Mutating a minibinder against phosphinothricin N-acetyltransferase

The surface this binder covers is a patchwork of loops, short stretches of helix and neighbouring strands, where exposed prolines, isoleucines and aromatic rings lie among acidic side chains. It belongs to phosphinothricin N-acetyltransferase from Bacillota. The 65-residue minibinder meets it with helix 2, helix 3 and the loop between them.

Target sequence: MEEQKIIVRMADTRDAQEMLDIYEPYVKETAITFEYEPPALEEFSGRIKRTLERYPWLAAVDGERIAGYSYVSPFKDRAAYDWAVETTIYIRPIYKGQGIGRLLYGKLEAILKEQHILNLNACIAYPHPESIAFHEKMGYKTNAHFHKCGYKFDTWYDMIWMEKMLGEHPTQPVPILPVGEVDTDRILI

Starting binder: GFKELFSELMDEDDPVFEDQLEYFEDLYEKALEYSRKDGYVSEETVENFMRQQIRLYVRDYLRNR

Here is the predicted structure of the unmutated complex.
């Protein structure tokens, strides 16, 4: 059996429908995301476009098929938070357990380091043992637990934050670079 | 366990059946460990959350095989 070669590349809005096809079942069938309705394609495309103005949005590709994707967004809008981001990752269910999450996060973090980003935060519906274990393996630690803060499917769910530091916090941080100012092609080879 | 759910969703003769059943049963036990340690999440909530993920997996598998 020949192993498939998964590559990671920058996504753009042309990938929107295929990535939404990955996300939509998570929205409609699980509490892994607290969104009630899948966004329309135009809205999802807008999310991709806005993210790419400053941050990476990566797709893991198996030939012509997207196996999963990952991106970051600002932790908060105020400038004091510029060095902190929230990470998001979704893997097509049949591709789970194949190291794709590690590949996506590895490339994502390499780009973010070049952007001078220091703090990564993941928001996880609790308990989600696969996601918690994955983030722990990637070096995240739980630092907040919110009880019964999300309602879906007639059920109250907890949520946790897990955090990772990409580096030490200097006395004078280097201003972040937009992703367009990073040589991402060199990192994504 | 989850054998009855898997049998409702897919053929027991499918080559992934036994491996995926074991995988999700192991995840369920890990989730129960979190629930018992935390004390805020019921075993019923954990079970329902795992059932959601099983249905998601099987639907994706059958669509793409």
């Amino acid at each position: 059996m020949e192993e498939q070669k998964i590559i990671v590349r920058m996504a753009d809005t042309r990938d929107a429908q295929e990535m939404l096809d990955i996300y939509e079942p998570y929205v409609k069938e699980t509490a892994i995301t607290f969104e009630y309705e899948p966004p329309a394609l135009e809205e999802f495309s807008g999310r991709i476009k806005r993210t790419l103005e400053r941050y990476p949005w990566l797709a893991a590709v198996d030939g012509e098929r997207i196996a999963g994707y990952s991106y970051v967004s600002p932790f908060k809008d105020r400038a004091a938070y510029d060095w902190a981001v929230e990470t998001t990752i979704y893997i097509r269910p049949i591709y789970k357990g194949q190291g794709i999450g590690r590949l996506l996060y590895g490339k994502l973090e390499a780009i973010l380091k070049e952007q001078h980003i220091l703090n990564l935060n993941a928001c996880i519906a609790y308990p989600h043992p696969e996601s918690i274990a994955f983030h722990e393996k990637m070096g995240y630690k739980t630092n907040a637990h919110f009880h019964k803060c999300g309602y879906k499917f007639d059920t109250w769910y907890d949520m946790i934050w897990m955090e990772k530091m990409l580096g030490e916090h200097p006395t004078q941080p280097v201003p972040i670079l937009p992703v367009g100012e990073v040589d991402t092609d060199r990192i994504l080879i | 366990g989850f054998k009855e759910l898997f049998s409702e969703l897919m053929d027991e003769d499918d080559p992934v059946f036994e491996d995926q059943l074991e995988y999700f049963e192991d995840l369920y036990e890990k989730a129960l460990e979190y629930s018992r340690k935390d004390g805020y999440v019921s075993e019923e909530t954990v079970e329902n959350f795992m059932r959601q993920q099983i249905r998601l997996y099987v639907r994706d598998y059958l669509r793409n095989r």

All structures and binding changes here come from computer prediction, and none is a laboratory measurement. Each design is made from the incumbent, the best binder so far. Target residues are always marked as such; all others are the binder's.

1. Does the N64S variant show enhanced predicted affinity over the starting binder? No, it is comparable. N64, at the end of helix 3, rests against target I94, which the shorter serine only grazes. That contact appears to matter little, and the starting binder stays.

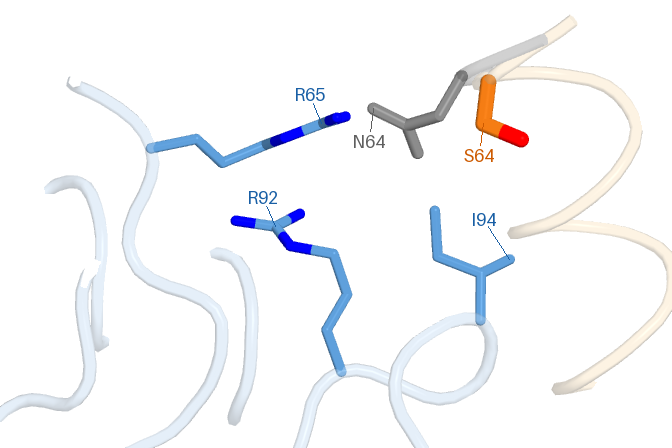
N64S beside target R65, R92 and I94, with the old side chain gray, the new one orange and target residues blue. Each close-up shows one of several predicted models, with close polar atoms joined by dashes; the text follows the consensus of the predictions, so the two can differ.

2. Is predicted binding lower or higher after L56G? Far lower. L56 on helix 3 nestles among target P25, Y26, T30 and P93, and with glycine there the binder cannot be placed reliably. Glycine removes the nonpolar side chain and also favors helix poorly, so both effects may contribute. Leucine stays.

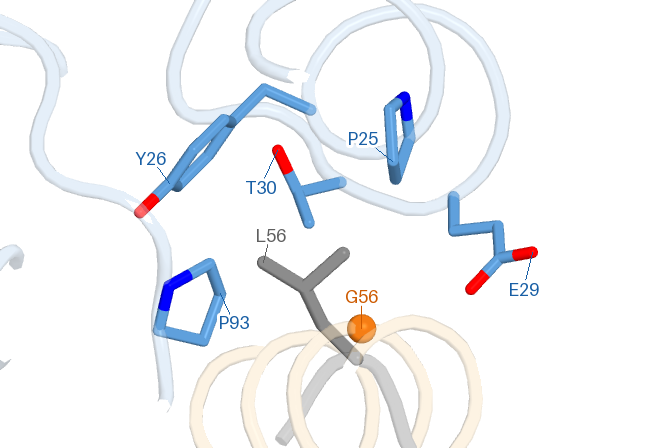
L56G with target P25, Y26, E29, T30 and P93.

3. Would F17Y/Y34M disrupt binding? No, it enhances predicted binding and becomes the incumbent. Both positions are on helix 2, but 17 makes no lasting target contact either way. Y34 lies against target Y126, P129 and I132; methionine keeps these and adds target P127, though a backbone hydrogen bond to target Y126 drops out. A flexible nonpolar chain may fit this patch better, but this design alone cannot separate the mutations.

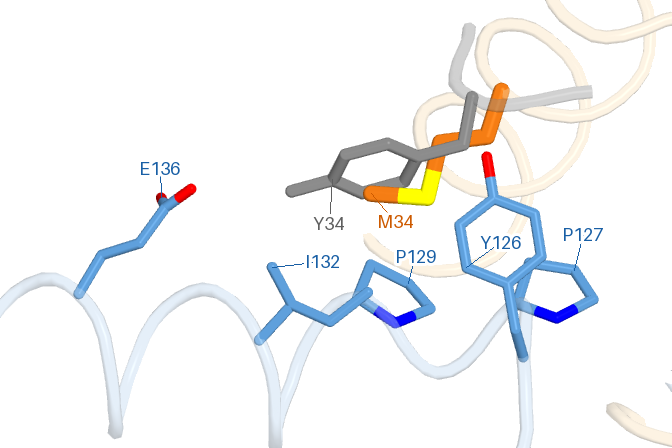
Y34M with target Y126, P127, P129 and I132.

4. Does N64S gain or lose affinity on the new incumbent? Neither; modelled affinity is conserved. Here N64 hydrogen-bonds to target R65 as well as touching target I94, while serine scarcely reaches either. Even this hydrogen bond seems dispensable, and the incumbent is unchanged.

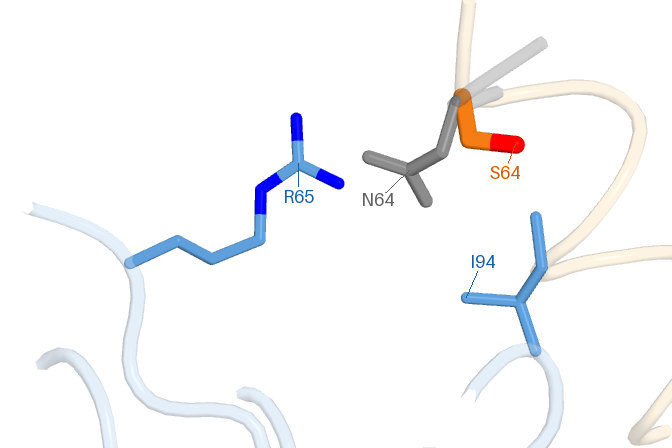
N64S with target R65 and I94.

5. Does S35A improve on the incumbent? Yes, predicted affinity is enhanced, and the mutation is kept. Neither residue at this helix 2 position holds a target contact, but M34 gains the backbone hydrogen bond to target Y126, and R59 now touches target P25. Alanine favors helix more than serine does and may steady the segment carrying M34.

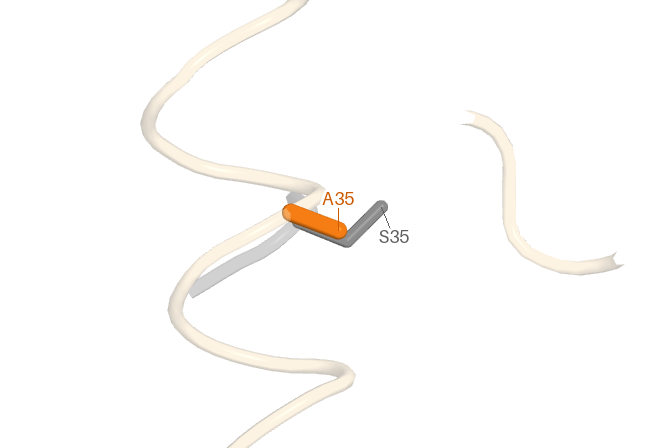
S35A, with no target residue close enough to draw.

6. Is binding lower or higher after F24Y/D38S/Y57W/R59N? It is predicted to be higher, and all four mutations carry forward. On helix 2, D38 touches target Y126 but sits near the like charge of target D158; serine hydrogen-bonds to that aspartate instead. On helix 3, Y57 lies against target P93 and I94, while tryptophan keeps the proline contact and hydrogen-bonds to its backbone. R59N gives up a salt bridge to target E29 and contact with target P25, and position 24 stays off the interface. Relief of repulsion and the new hydrogen bonds plausibly outweigh the losses, though no mutation is isolated.

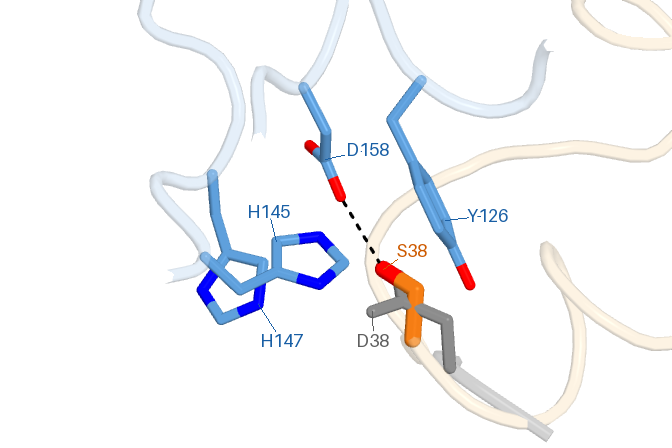
D38S with target Y126, H145, H147 and D158.

7. Would R36E disrupt binding? No, computed binding is enhanced, and this design takes over. Neither arginine nor glutamate at this helix 2 position keeps a steady hold on the target, so the contacts do not explain the gain.

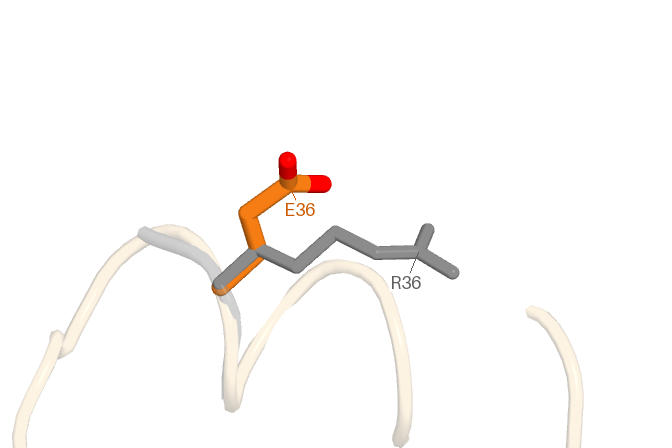
R36E, with no target residue near enough to show.

8. Does M34Y gain or lose affinity compared with the incumbent? It loses predicted affinity, so methionine stays. Tyrosine touches the same target residues, Y126, P127, P129 and I132, and keeps the backbone hydrogen bond. This reversal isolates a preference for methionine that the contacts alone do not explain; the rigid ring may simply fit less comfortably.

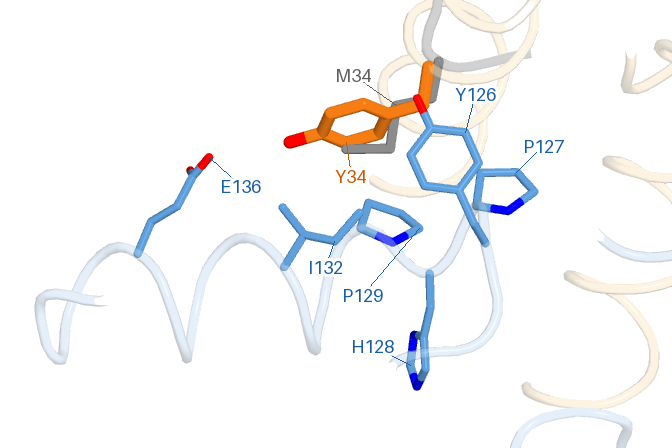
M34Y with target Y126, P127, P129 and I132.

9. Does N64S show enhanced affinity over the present incumbent? No, the prediction is comparable, and the mutation is not adopted. Serine keeps contact with target I94 and trades asparagine's hydrogen bond to target R65 for one to target R92, apparently an even exchange.

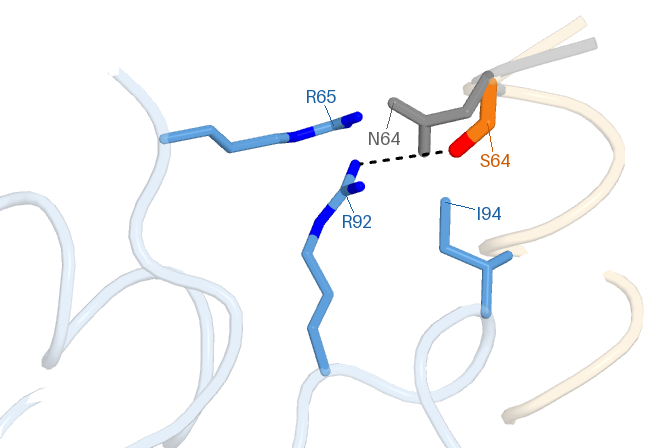
N64S with target R65, R92 and I94.

10. Is modelled binding lower or higher after M34G/S38Q/Y40D/L56V? Much lower, and the incumbent stands. G34 keeps its backbone hydrogen bond but loses all of methionine's packing. Q38 leaves target D158 for target Y126 and H145. In the loop, Y40D gives up target H147 and K148 and brings a negative charge near target D158. V56 loses target P25 and T30 while picking up target E29. Lost packing and repulsion are likely causes, in unknown shares.

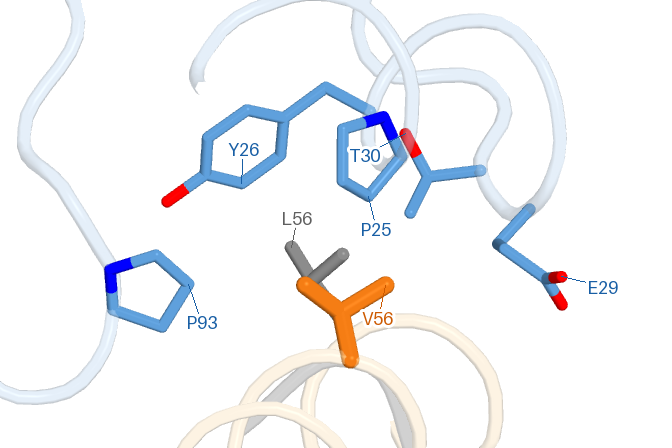
L56V with target P25, Y26, E29, T30 and P93.

11. Would M34V/S38H/Q53S/N59S disrupt binding? Yes, predicted binding is severely disrupted, and the design is dropped. No dependable complex emerges, so its contacts are unknown. In the incumbent, Q53 and N59 on helix 3 only brush the target, whereas M34 covers the patch around target P127 and S38 bonds to target D158. That makes the helix 2 mutations the likelier suspects.

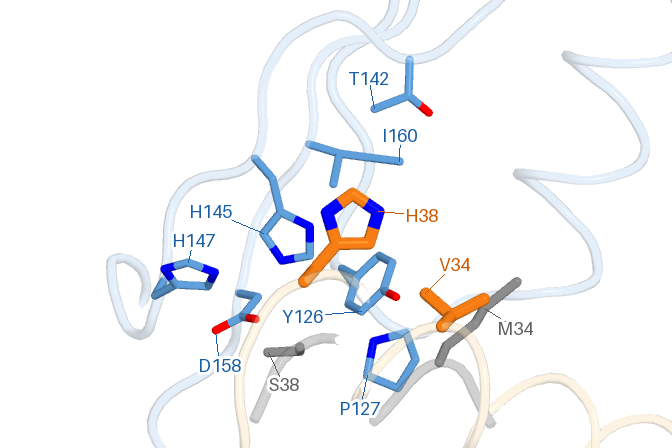
M34V/S38H laid onto the incumbent's pose, with target Y126, P127, H145, H147 and D158.

12. Does A31V/M34S/Y40L/V41L gain or lose affinity? It is predicted to lose a great deal, with no trustworthy placement, and is set aside. In the incumbent, A31, M34 and V41 all meet target P127, and Y40 leans on target H147 and K148. Enlarging two residues around that proline while shrinking the third may spoil a close fit.

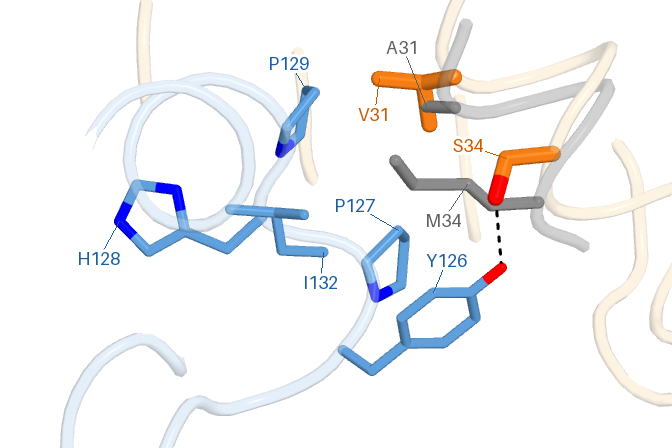
A31V/M34S with target Y126, P127, H128, P129 and I132.

13. Does A31F/N64Y show enhanced affinity? No, expected affinity is greatly diminished, and neither mutation is kept. F31 adds target H128 to alanine's contacts with target P127 and P129, while Y64 rests against target R65 in place of a hydrogen bond. Elsewhere, F49 loses target H128 and W57 loses its bond to target P93. The bulky ring at 31 may wedge the binder out of position, though a cost from Y64 cannot be excluded.

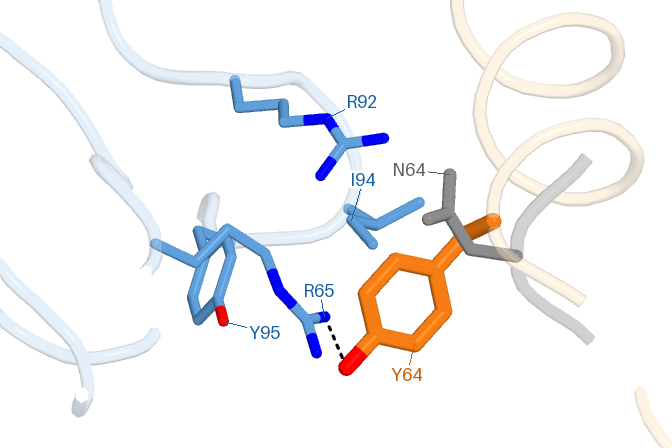
N64Y with target R65, R92, I94 and Y95.

14. Is predicted binding lower or higher after T45Q? Lower, so threonine stays. T45 on helix 3 sits against target T155 and Y157. Glutamine gains a hydrogen bond to the backbone of target W156 but loses target Y157, and F49 slips off target H128. The new bond apparently does not repay the lost packing.

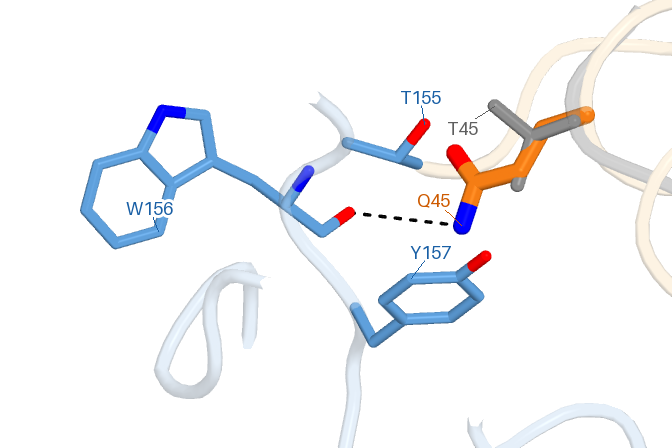
T45Q with target T155, W156 and Y157.

15. Would A31R/V46D/F49M/Q52S disrupt binding? Yes, computed binding falls sharply, no reliable pose is found, and the incumbent remains. On helix 3, F49 normally spans target A31, I32, A125, P127, H128 and Y157, while Q52 hydrogen-bonds to target Y157 and the backbone of target A31. The design replaces both and puts charges at binder positions 31 and 46, near nonpolar target P127. Any of these changes could be responsible.

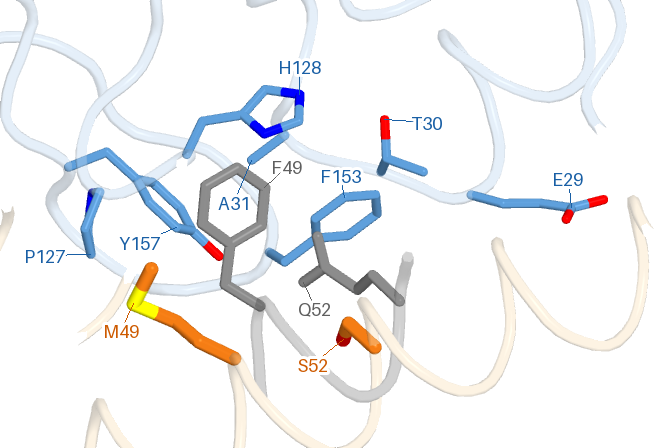
F49M/Q52S laid onto the incumbent's pose, with target T30, A31, P127, H128, F153 and Y157.

16. Does L56G gain or lose affinity on this incumbent? It loses heavily in the prediction and is rejected. Leucine's packing against target P25, Y26, T30 and P93 gives way to glancing contact with target E29 and P93. Farther off, binder A31 loses target P127 and F49 loses target A31, suggesting that L56 helps seat both helices.

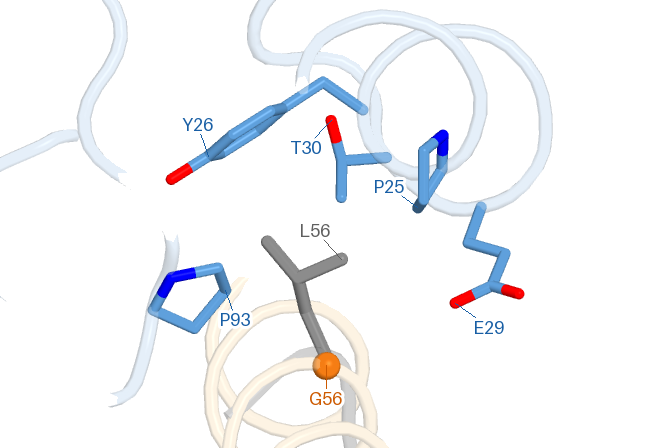
L56G with target P25, Y26, E29, T30 and P93.

17. Does Y40Q show enhanced affinity over the incumbent? No, modelled affinity is diminished, and tyrosine stays. Glutamine keeps target H147 but loses target K148, and both S38 and V41 let go of target D158. The broad aromatic ring may hold the loop where its neighbours can reach the target.

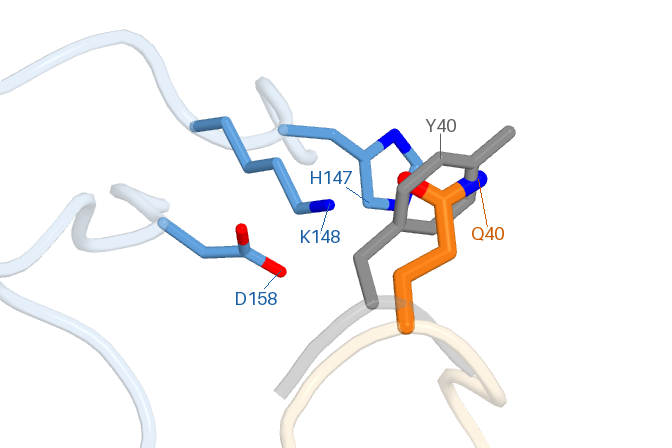
Y40Q with target H147, K148 and D158.

18. Is predicted binding lower or higher after M34E/S38D/Q53L/W57Y? Far lower, and the design is discarded. E34 abandons methionine's nonpolar patch and only skims target Y126, while D38 swaps a hydrogen bond to target D158 for a like-charge encounter. Y57 touches target P93 and I94 without tryptophan's backbone bond. L53 gains packing on target I32, H128 and P129, but any benefit seems overwhelmed, plausibly by the two acids.

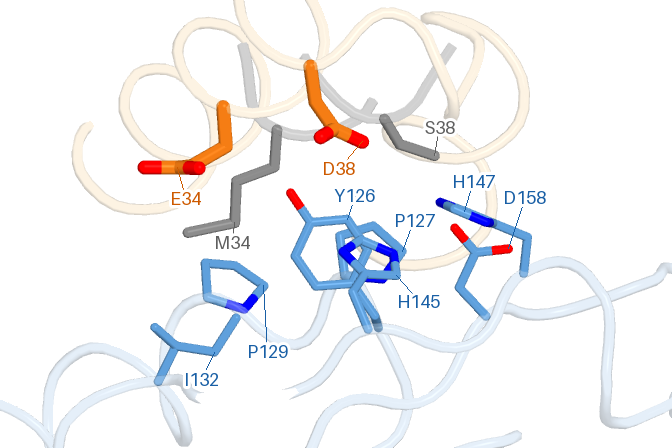
M34E/S38D with target Y126, P127, P129, I132 and D158.

The best binder overall is design 7, which carries F17Y/F24Y/Y34M/S35A/R36E/D38S/Y57W/R59N. Its interface is modelled with confidence, and its predicted binding is far better than the starting binder's.

Final binder: GFKELFSELMDEDDPVYEDQLEYYEDLYEKALEMAEKSGYVSEETVENFMRQQIRLWVNDYLRNR

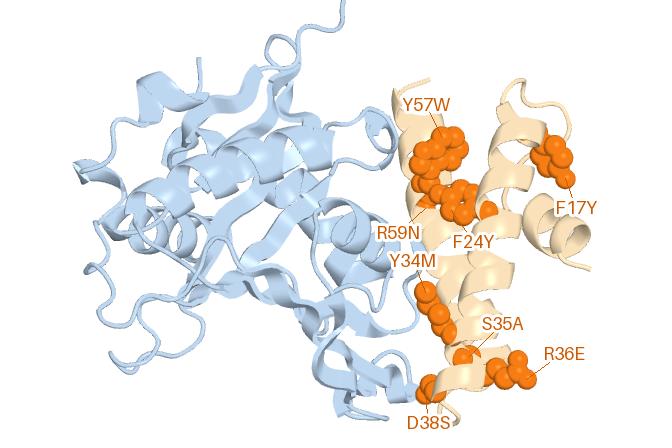
The final complex, with the target pale blue, the binder pale orange and side chains that differ from the start as orange spheres.

On helix 2, the predictions favor close nonpolar packing around target P127 and P129, with a small alanine at 31 and methionine rather than tyrosine at 34. Neutral serine at 38 appears to suit target D158, although it is only ever changed alongside other residues. A35 and E36 each help without steady target contact. In the loop, aromatic Y40 is preferred to glutamine beside target H147 and K148.

On helix 3, the clearest predicted need is the nonpolar side chain of L56, and compact T45 is preferred to glutamine. The ring of F49 and the hydrogen bonds from Q52, W57 and D60 to the target backbone look worth preserving, though none is tested alone. Position 64 accepts asparagine or serine about equally. The predictions argue against glycine at 56 and, on the weaker evidence of combined mutations, against bulk at 31, small or charged residues at 34, and acids at 38 or 40 near target D158.